# Mutational analysis of a minibinder against an HNH endonuclease

The target was an HNH endonuclease, represented by this sequence: MSAPQARPQRPAPGTRPQGLRRFAGPRTPQPERCELCGVTVADDNHRHLVDTEKRSLACACTSCSLLFAQPGAGGGRFRTVPDRYLADPDHAFAAAAWDLLQIPVGVAFFFRNAALDRLVALYPSPAGATESELDPVTWQNVLGTSRLAGLLEPDVEALLLHRNEGRTECYLVPIDICYELVGRMRLLWQGFDGGSEARAALQSFFAHVGQRARAVTEGSRP

The starting minibinder had this sequence: MEFKEFKVRGTPGEMMMLMYVLMGAKTIEFIDDNTLELTTYEGRRYRVTQNPDDPNEFFVLRID

Folding the sequences together gives this model.
């Protein structure tokens, strides 16, 4: 019989925001390899591509990520995930979106599927990212109120929505962090702790997104 | 208001985590063997029903 391992008792003073470290991609001590060319990538030279056919992420070196950043590269199957975070100081869209979604959880993200010419809404669940059905006519009007929705790059960026204690927020984010959040939540749900670690990780994740996001400005090309 | 019912798949333990972490459940009241109602910290109320024929399938409906 084994007892559960004692909680890591302060393994590192000055521990980085643990949730975001896990959500920013592979952990620092683990080498990753570019899935296109096979070279080992460093932590600070690590990008993701979206495989638009499988709806999954691929790890890429800087050279491959630059190659697939251009529209139509590689026949359009792979697209480099950008690295921008935007916020709109006007929360009216976020509030309206939550009223329409009616999902029971306080986290959702939207992306445009270019191949289907459709908006897709997803939220975290134990099975992974679960799709929420959207009425396209109703959502067209609500999206028209969002500057962020107008800036959203298909397939590779998402509108990330958060509702917490009556506050609503919306961010434009790289889509890989949304899938990493879903994966992180699934791992934390397998642990038995009453949910406190998962809640802390969620709080840290959104705090970091908020700190990284820049406010949308007129004519903005940051 | 008419609310949409959501289907959620997961084990009962995973569903408990979903209710507490992502739904923000504050209080839970069991109605019968397969049904509970919960109130969130935001004051929203939901009914959660487990499919009696599939223990890993749950239906979530807002009821406030």
């Amino acid at each position: 019989m084994s007892a559960p391992q004692a909680r890591p008792q302060r393994p590192a003073p000055g521990t980085r925001p643990q949730g975001l470290r896990r959500f920013a991609g592979p952990r620092t001590p683990q080498p990753e390899r570019c899935e296109l060319c096979g070279v080992t990538v460093a932590d600070d030279n690590h990008r993701h591509l979206v495989d638009t056919e499988k709806r999954s992420l691929a790890c890429a070196c800087t050279s491959c990520s630059l190659l697939f950043a251009q529209p139509g590269a590689g026949g359009g199957r792979f697209r480099t995930v950008p690295d921008r975070y935007l916020a709109d100081p006007d929360h009216a869209f976020a509030a309206a979106a939550w009223d329409l979604l009616q999902i029971p959880v306080g986290v959702a993200f939207f992306f445009r599927n270019a191949a289907l010419d459709r908006l897709v809404a997803l939220y975290p669940s134990p099975a992974g990212a679960t799709e929420s059905e959207l009425d396209p006519v109703t959502w067209q009007n609500v999206l028209g109120t969002s500057r962020l929705a107008g800036l959203l790059e298909p397939d590779v960026e998402a509108l990330l929505l958060h509702r917490n204690e009556g506050r609503t927020e919306c961010y434009l984010v790289p889509i890989d962090i949304c899938y990493e959040l879903v994966g992180r939540m699934r791992l934390l749900w397998q642990g038995f702790d009453g949910g406190s670690e998962a809640r802390a990780a969620l709080q840290s994740f959104f705090a970091h997104v908020g700190q990284r996001a820049r406010a949308v400005t007129e004519g903005s090309r940051p | 208001m008419e609310f949409k019912e959501f289907k959620v798949r997961g084990t009962p333990g995973e569903m408990m985590m979903l209710m507490y972490v992502l739904m923000g459940a504050k209080t839970i009241e069991f109605i019968d063997d397969n049904t509970l109602e919960l109130t969130t910290y935001e004051g929203r109320r939901y009914r959660v029903t487990q499919n009696p024929d599939d223990p890993n399938e749950f239906f979530v409906l807002r009821i406030d």

All structures and binding effects described here were computed rather than measured.

## Y46V

Given Y46V, the binder was predicted to bind the target worse. Y46, on its fourth strand, had rested against target P104, whereas valine could not be placed reliably. The shorter side chain probably failed to reach the proline, and tyrosine was retained.

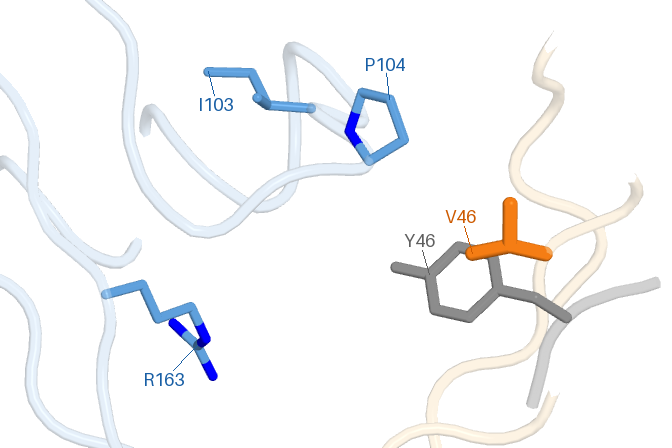
Y46V near target I103, P104 and R163, with the old side chain gray, the new one orange and target residues blue. Only one of the repeated predictions is pictured each time, with dashes for its possible hydrogen bonds; a bond that most other predictions lack is treated as absent in the text.

## L18W

L18W moved predicted binding sharply upward. In the binder's helix, leucine had contacted target V105, P126 and W189. Tryptophan kept these partners, added P104 and S125, and hydrogen-bonded to the P124 backbone. Its broad indole ring apparently filled the site better while supplying a donor that leucine lacks. This variant became the parent sequence.

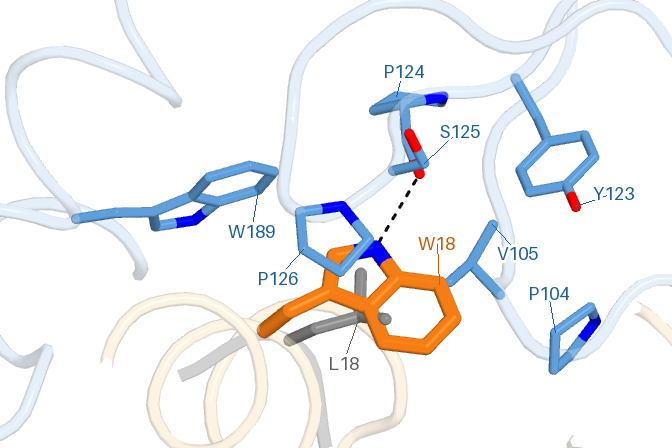
L18W among target P104, V105, P124, S125, P126 and W189.

## E14L and Y46F

Together, E14L and Y46F left a weaker predicted binder, and neither was kept. The binder's helical E14 had only grazed target P126, R186 and Q190; leucine lay against W189. Binder F46 preserved the contact with target P104. These contacts did not explain the decline or identify the mutation responsible.

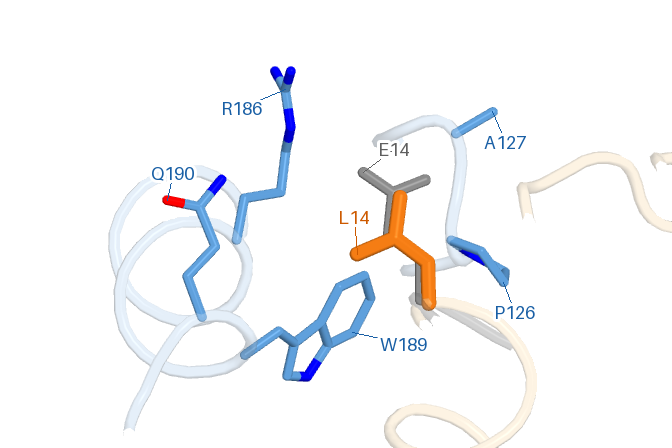
E14L near target P126, R186, W189 and Q190.

## F6W

Predicted affinity was compromised by F6W. On the binder's first strand, F6 had touched target Q102, I103, P104 and Y123. Tryptophan gained a hydrogen bond to the Q102 backbone but lost Y123, and binder V60 separated from target P104. The larger ring may have disturbed nearby packing, and it was rejected.

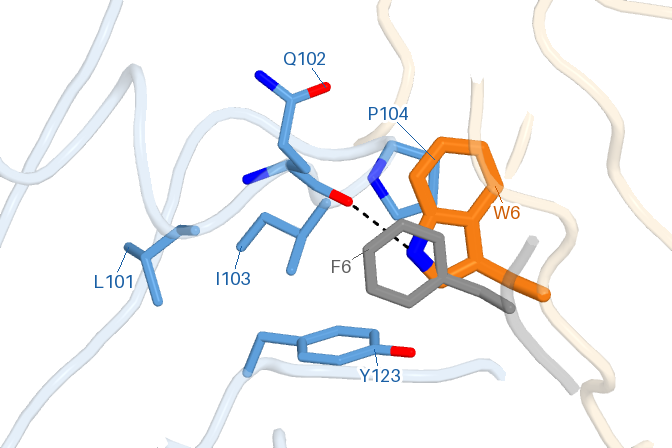
F6W beside target Q102, I103, P104 and Y123.

## F6V and R44Y

With F6V and R44Y, the binder was expected to bind much as before. Valine retained only target P104. On the fourth strand, tyrosine packed against target R163, removing a close pairing of positive charges, while binder W18 gained packing with target P124. Opposing effects may have cancelled, and the parent sequence stood.

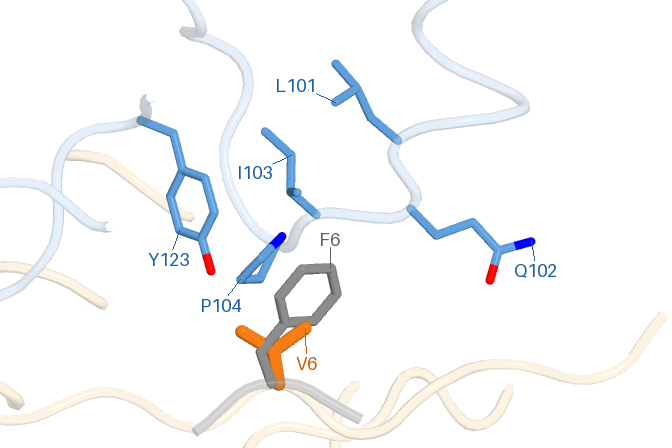
F6V beside target Q102, I103, P104 and Y123.

## W18F

W18F shifted predicted binding downward. Phenylalanine still met target V105, S125, P126 and W189, but lost P104 and the hydrogen bond to P124. A new bond from binder K4 to the backbone of target E133 apparently did not compensate, so tryptophan stayed.

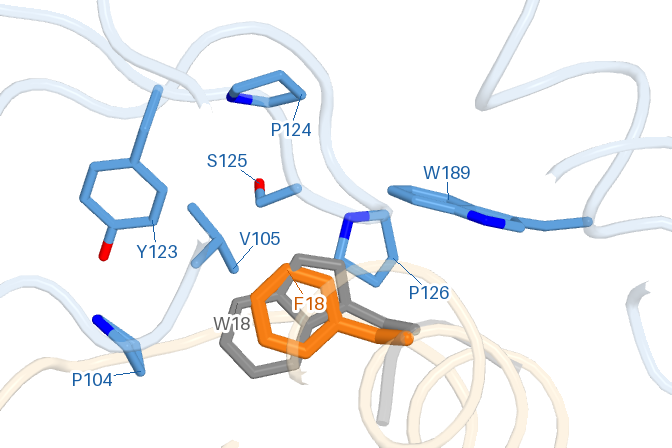
W18F among target P104, V105, P124, P126 and W189.

## V8I and D64N

V8I and D64N produced a stronger predicted binder, and both entered the parent sequence. On the first strand, isoleucine kept valine's contact with target P126 and also reached Y123. Binder residue 64 made no persistent target contact in either form. The added hydrophobic packing was therefore the likelier cause, although neither mutation was tested alone.

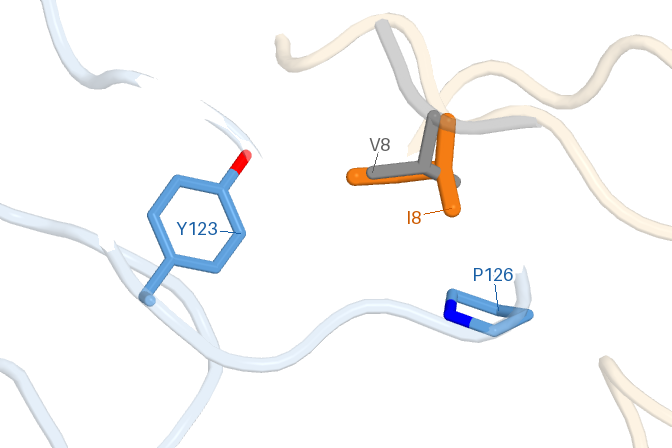
V8I beside target Y123 and P126.

## W18F in the I8 and N64 background

In the updated parent sequence, W18F again reduced modelled affinity. Packing against target P104 and the bond to the P124 backbone disappeared as before, although binder E14 gained contact with target P126. The repetition suggested that an aromatic ring alone could not replace the indole.

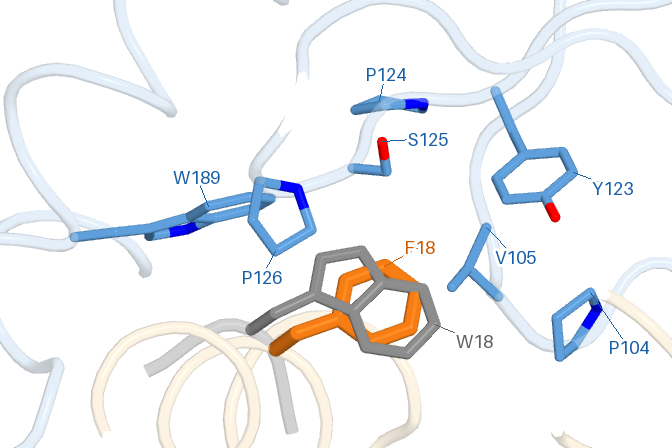
W18F near target P104, P124, S125, P126 and W189.

## K4Y

A binder carrying K4Y was predicted to bind about as well as the parent sequence. The loop lysine had only brushed target Q102. Tyrosine bonded to Q102 through its backbone, hydrogen-bonded to target E133 and packed against E133 and L134. Other contacts were gained and lost, with binder W18 leaving target P104. The additions brought no evident net benefit, and the mutation was set aside.

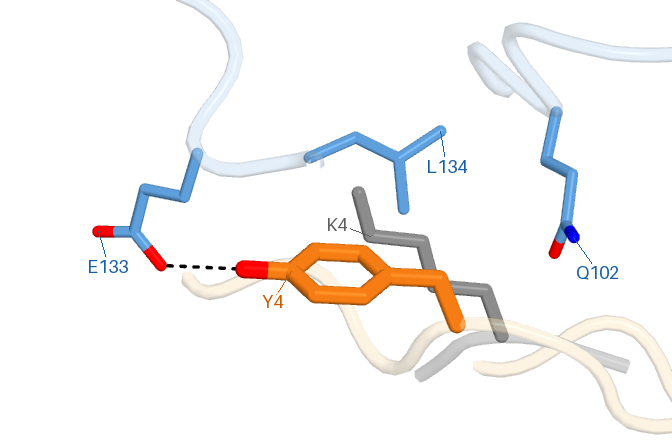
K4Y near target Q102, E133 and L134.

## I8H

I8H moved predicted binding in neither direction. Histidine maintained packing against target Y123 and P126 and added a hydrogen bond to Y123, while binder M15 reached P126. The cost of desolvating a polar ring may have offset these gains. Isoleucine was retained.

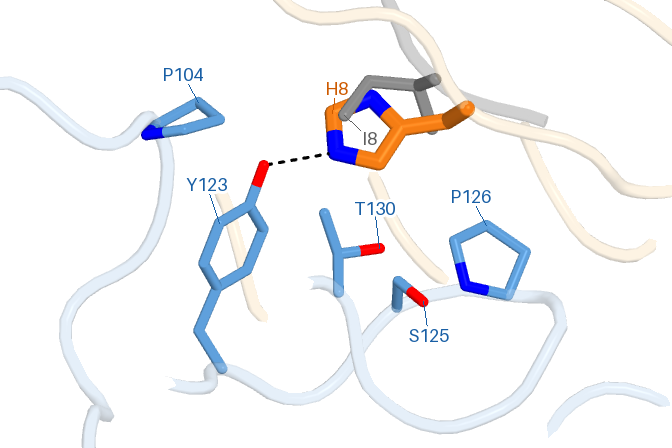
I8H beside target Y123 and P126.

## F6V

On its own, F6V made the design a stronger predicted binder and joined the parent sequence. Phenylalanine had packed against target Q102, I103 and P104, whereas valine merely skimmed Q102 and Y123. Elsewhere, the backbone of binder E2 bonded to target Q102, binder M15 met target P126, and binder R44 formed a salt bridge with target D99, although binder E42 and V60 lost packing. The benefit seemed indirect, perhaps because a smaller side chain let the binder settle differently.

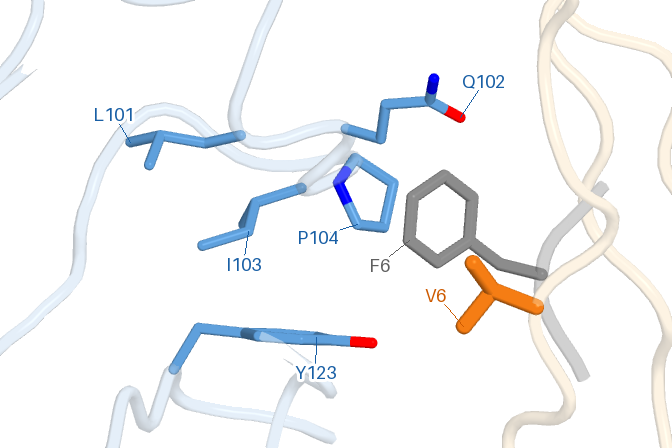
F6V near target Q102, I103, P104 and Y123.

## G10Y and E14D

Computed affinity was severely compromised by G10Y with E14D, and both were discarded. The binder's loop residue G10 had lain just within reach of target P126, and its E14 had rested on target W189. Neither replacement could be positioned with confidence, leaving the cause unresolved. Lost glycine flexibility and aspartate's poor helix propensity were both plausible.

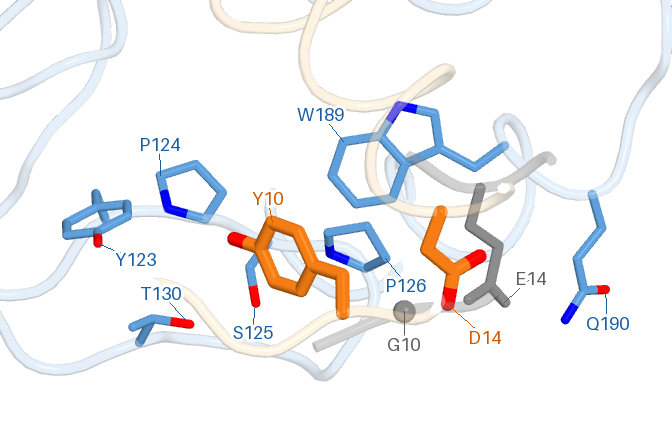
G10Y and E14D near target P126, W189 and Q190.

## W18I

Given W18I, the binder was predicted to bind far worse. Isoleucine held only target P126 and W189, losing P104, V105, S125 and the bond to P124. Among other rearrangements, binder I8 left target P126 and binder R9 lost its backbone bond to target A127. A small, branched side chain apparently could not fill this site, and W18 remained.

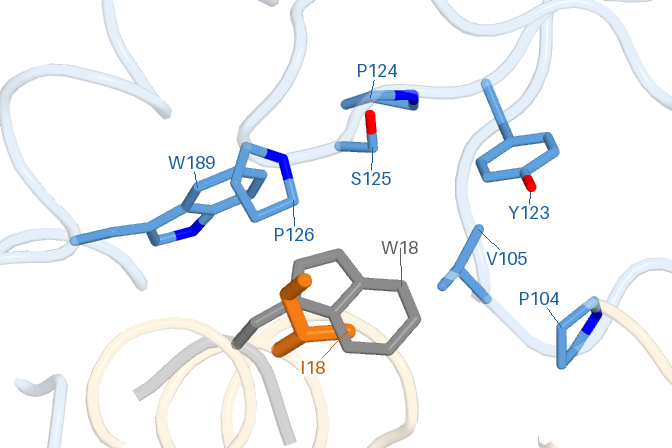
W18I among target P104, V105, P124, S125, P126 and W189.

## R44M

With R44M, the direction of predicted binding was downward. Methionine still packed against target R163 and removed the like-charge pairing, but surrendered the salt bridge to target D99. Binder M15 also left target P126, while binder V60 regained target P104. The salt bridge seemed to outweigh any repulsion, and arginine was kept.

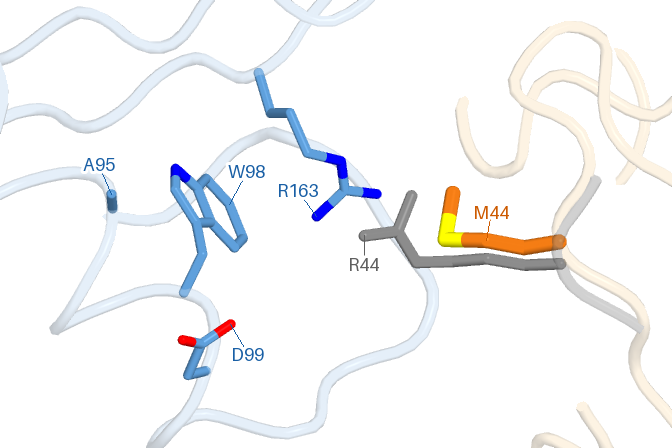
R44M near target W98, D99 and R163.

## Y46F

Y46F alone left an about equally good predicted binder and was not adopted. Both rings lay against target P104, so the hydroxyl appeared dispensable. This pointed to E14L as the likelier liability in the earlier pair, although the parent sequence had since changed.

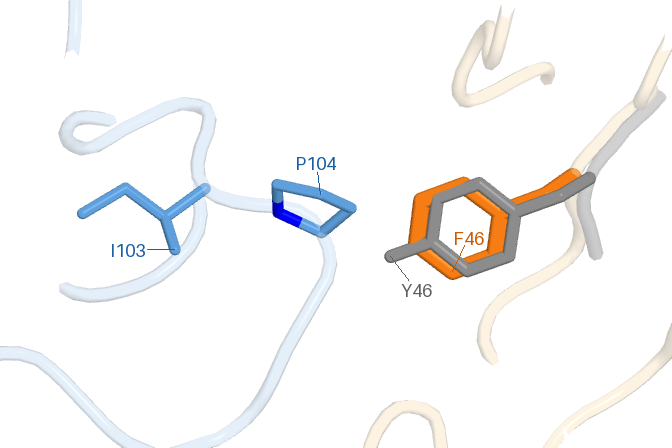
Y46F beside target I103 and P104.

## R9N and Y20E

Predicted affinity was essentially unaltered by R9N with Y20E, and neither was carried forward. Binder residue 9 kept its bond to target A127, consistent with an interaction between backbones. Binder residue 20, in the helix, remained peripheral, grazing target R199 as tyrosine and both G194 and R199 as glutamate.

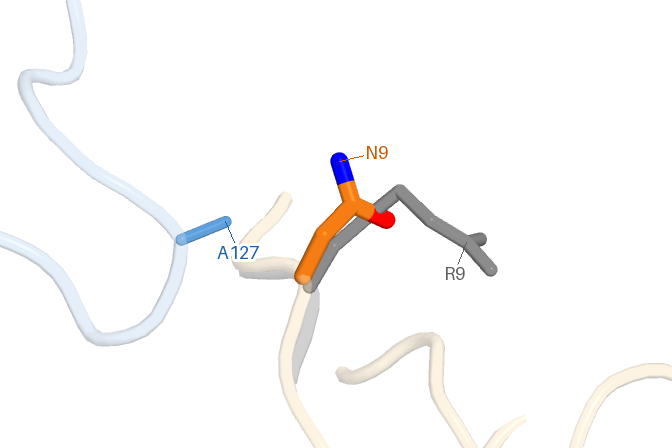
R9N beside target A127.

## E42D

With E42D, the binder was expected to bind much the same, and the parent sequence was unchanged. The shorter loop side chain kept the salt bridge to target R163 but lost its packing there and its hydrogen bond to the G166 backbone. Charge appeared to matter more than length.

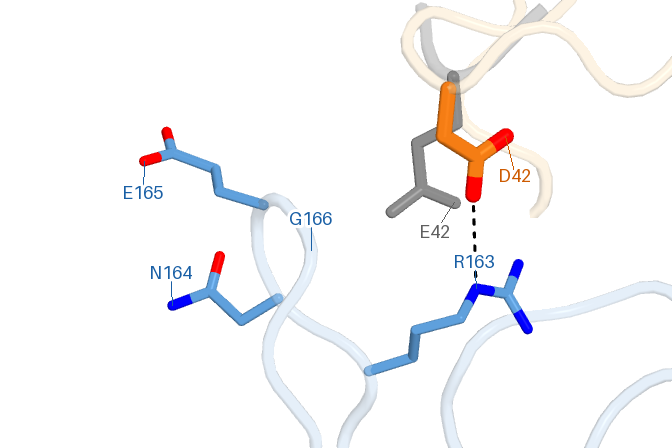
E42D near target R163, E165 and G166.

## The final design and the target's preferences

The best design combined F6V, V8I, L18W and D64N, and was predicted to bind far better than the starting minibinder.

Its sequence was: MEFKEVKIRGTPGEMMMWMYVLMGAKTIEFIDDNTLELTTYEGRRYRVTQNPDDPNEFFVLRIN

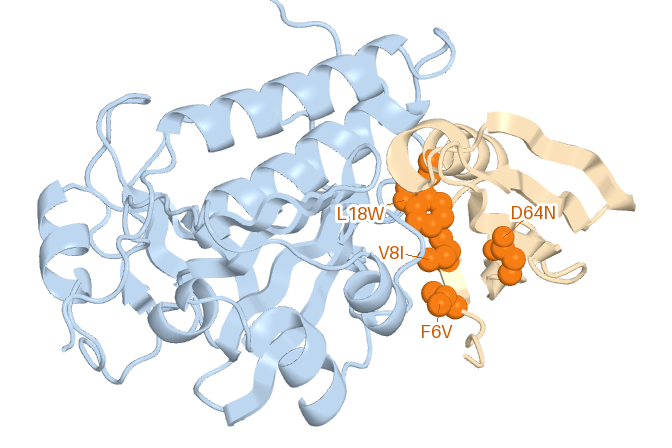
The final complex, with the target pale blue, the binder pale orange and side chains that differ from the start as orange spheres.

Above all, the predictions favored tryptophan at binder position 18, spanning target P104, V105, P126 and W189 and bonding to the P124 backbone. Binder M17, V21 and L22 extended this hydrophobic face, although they were never varied. Elsewhere on the binder, the predictions favored a small residue at 6, isoleucine or histidine at 8 against target Y123 and P126, and an aromatic ring at 46 against target P104. They also supported arginine at 44 for target D99 and either acidic residue at 42 for target R163.

They argued against smaller residues at binder position 18, tryptophan at 6, methionine at 44, valine at 46, G10Y combined with E14D, and probably leucine at 14. Extra hydrogen bonds from positions 4 and 8 offered no predicted advantage.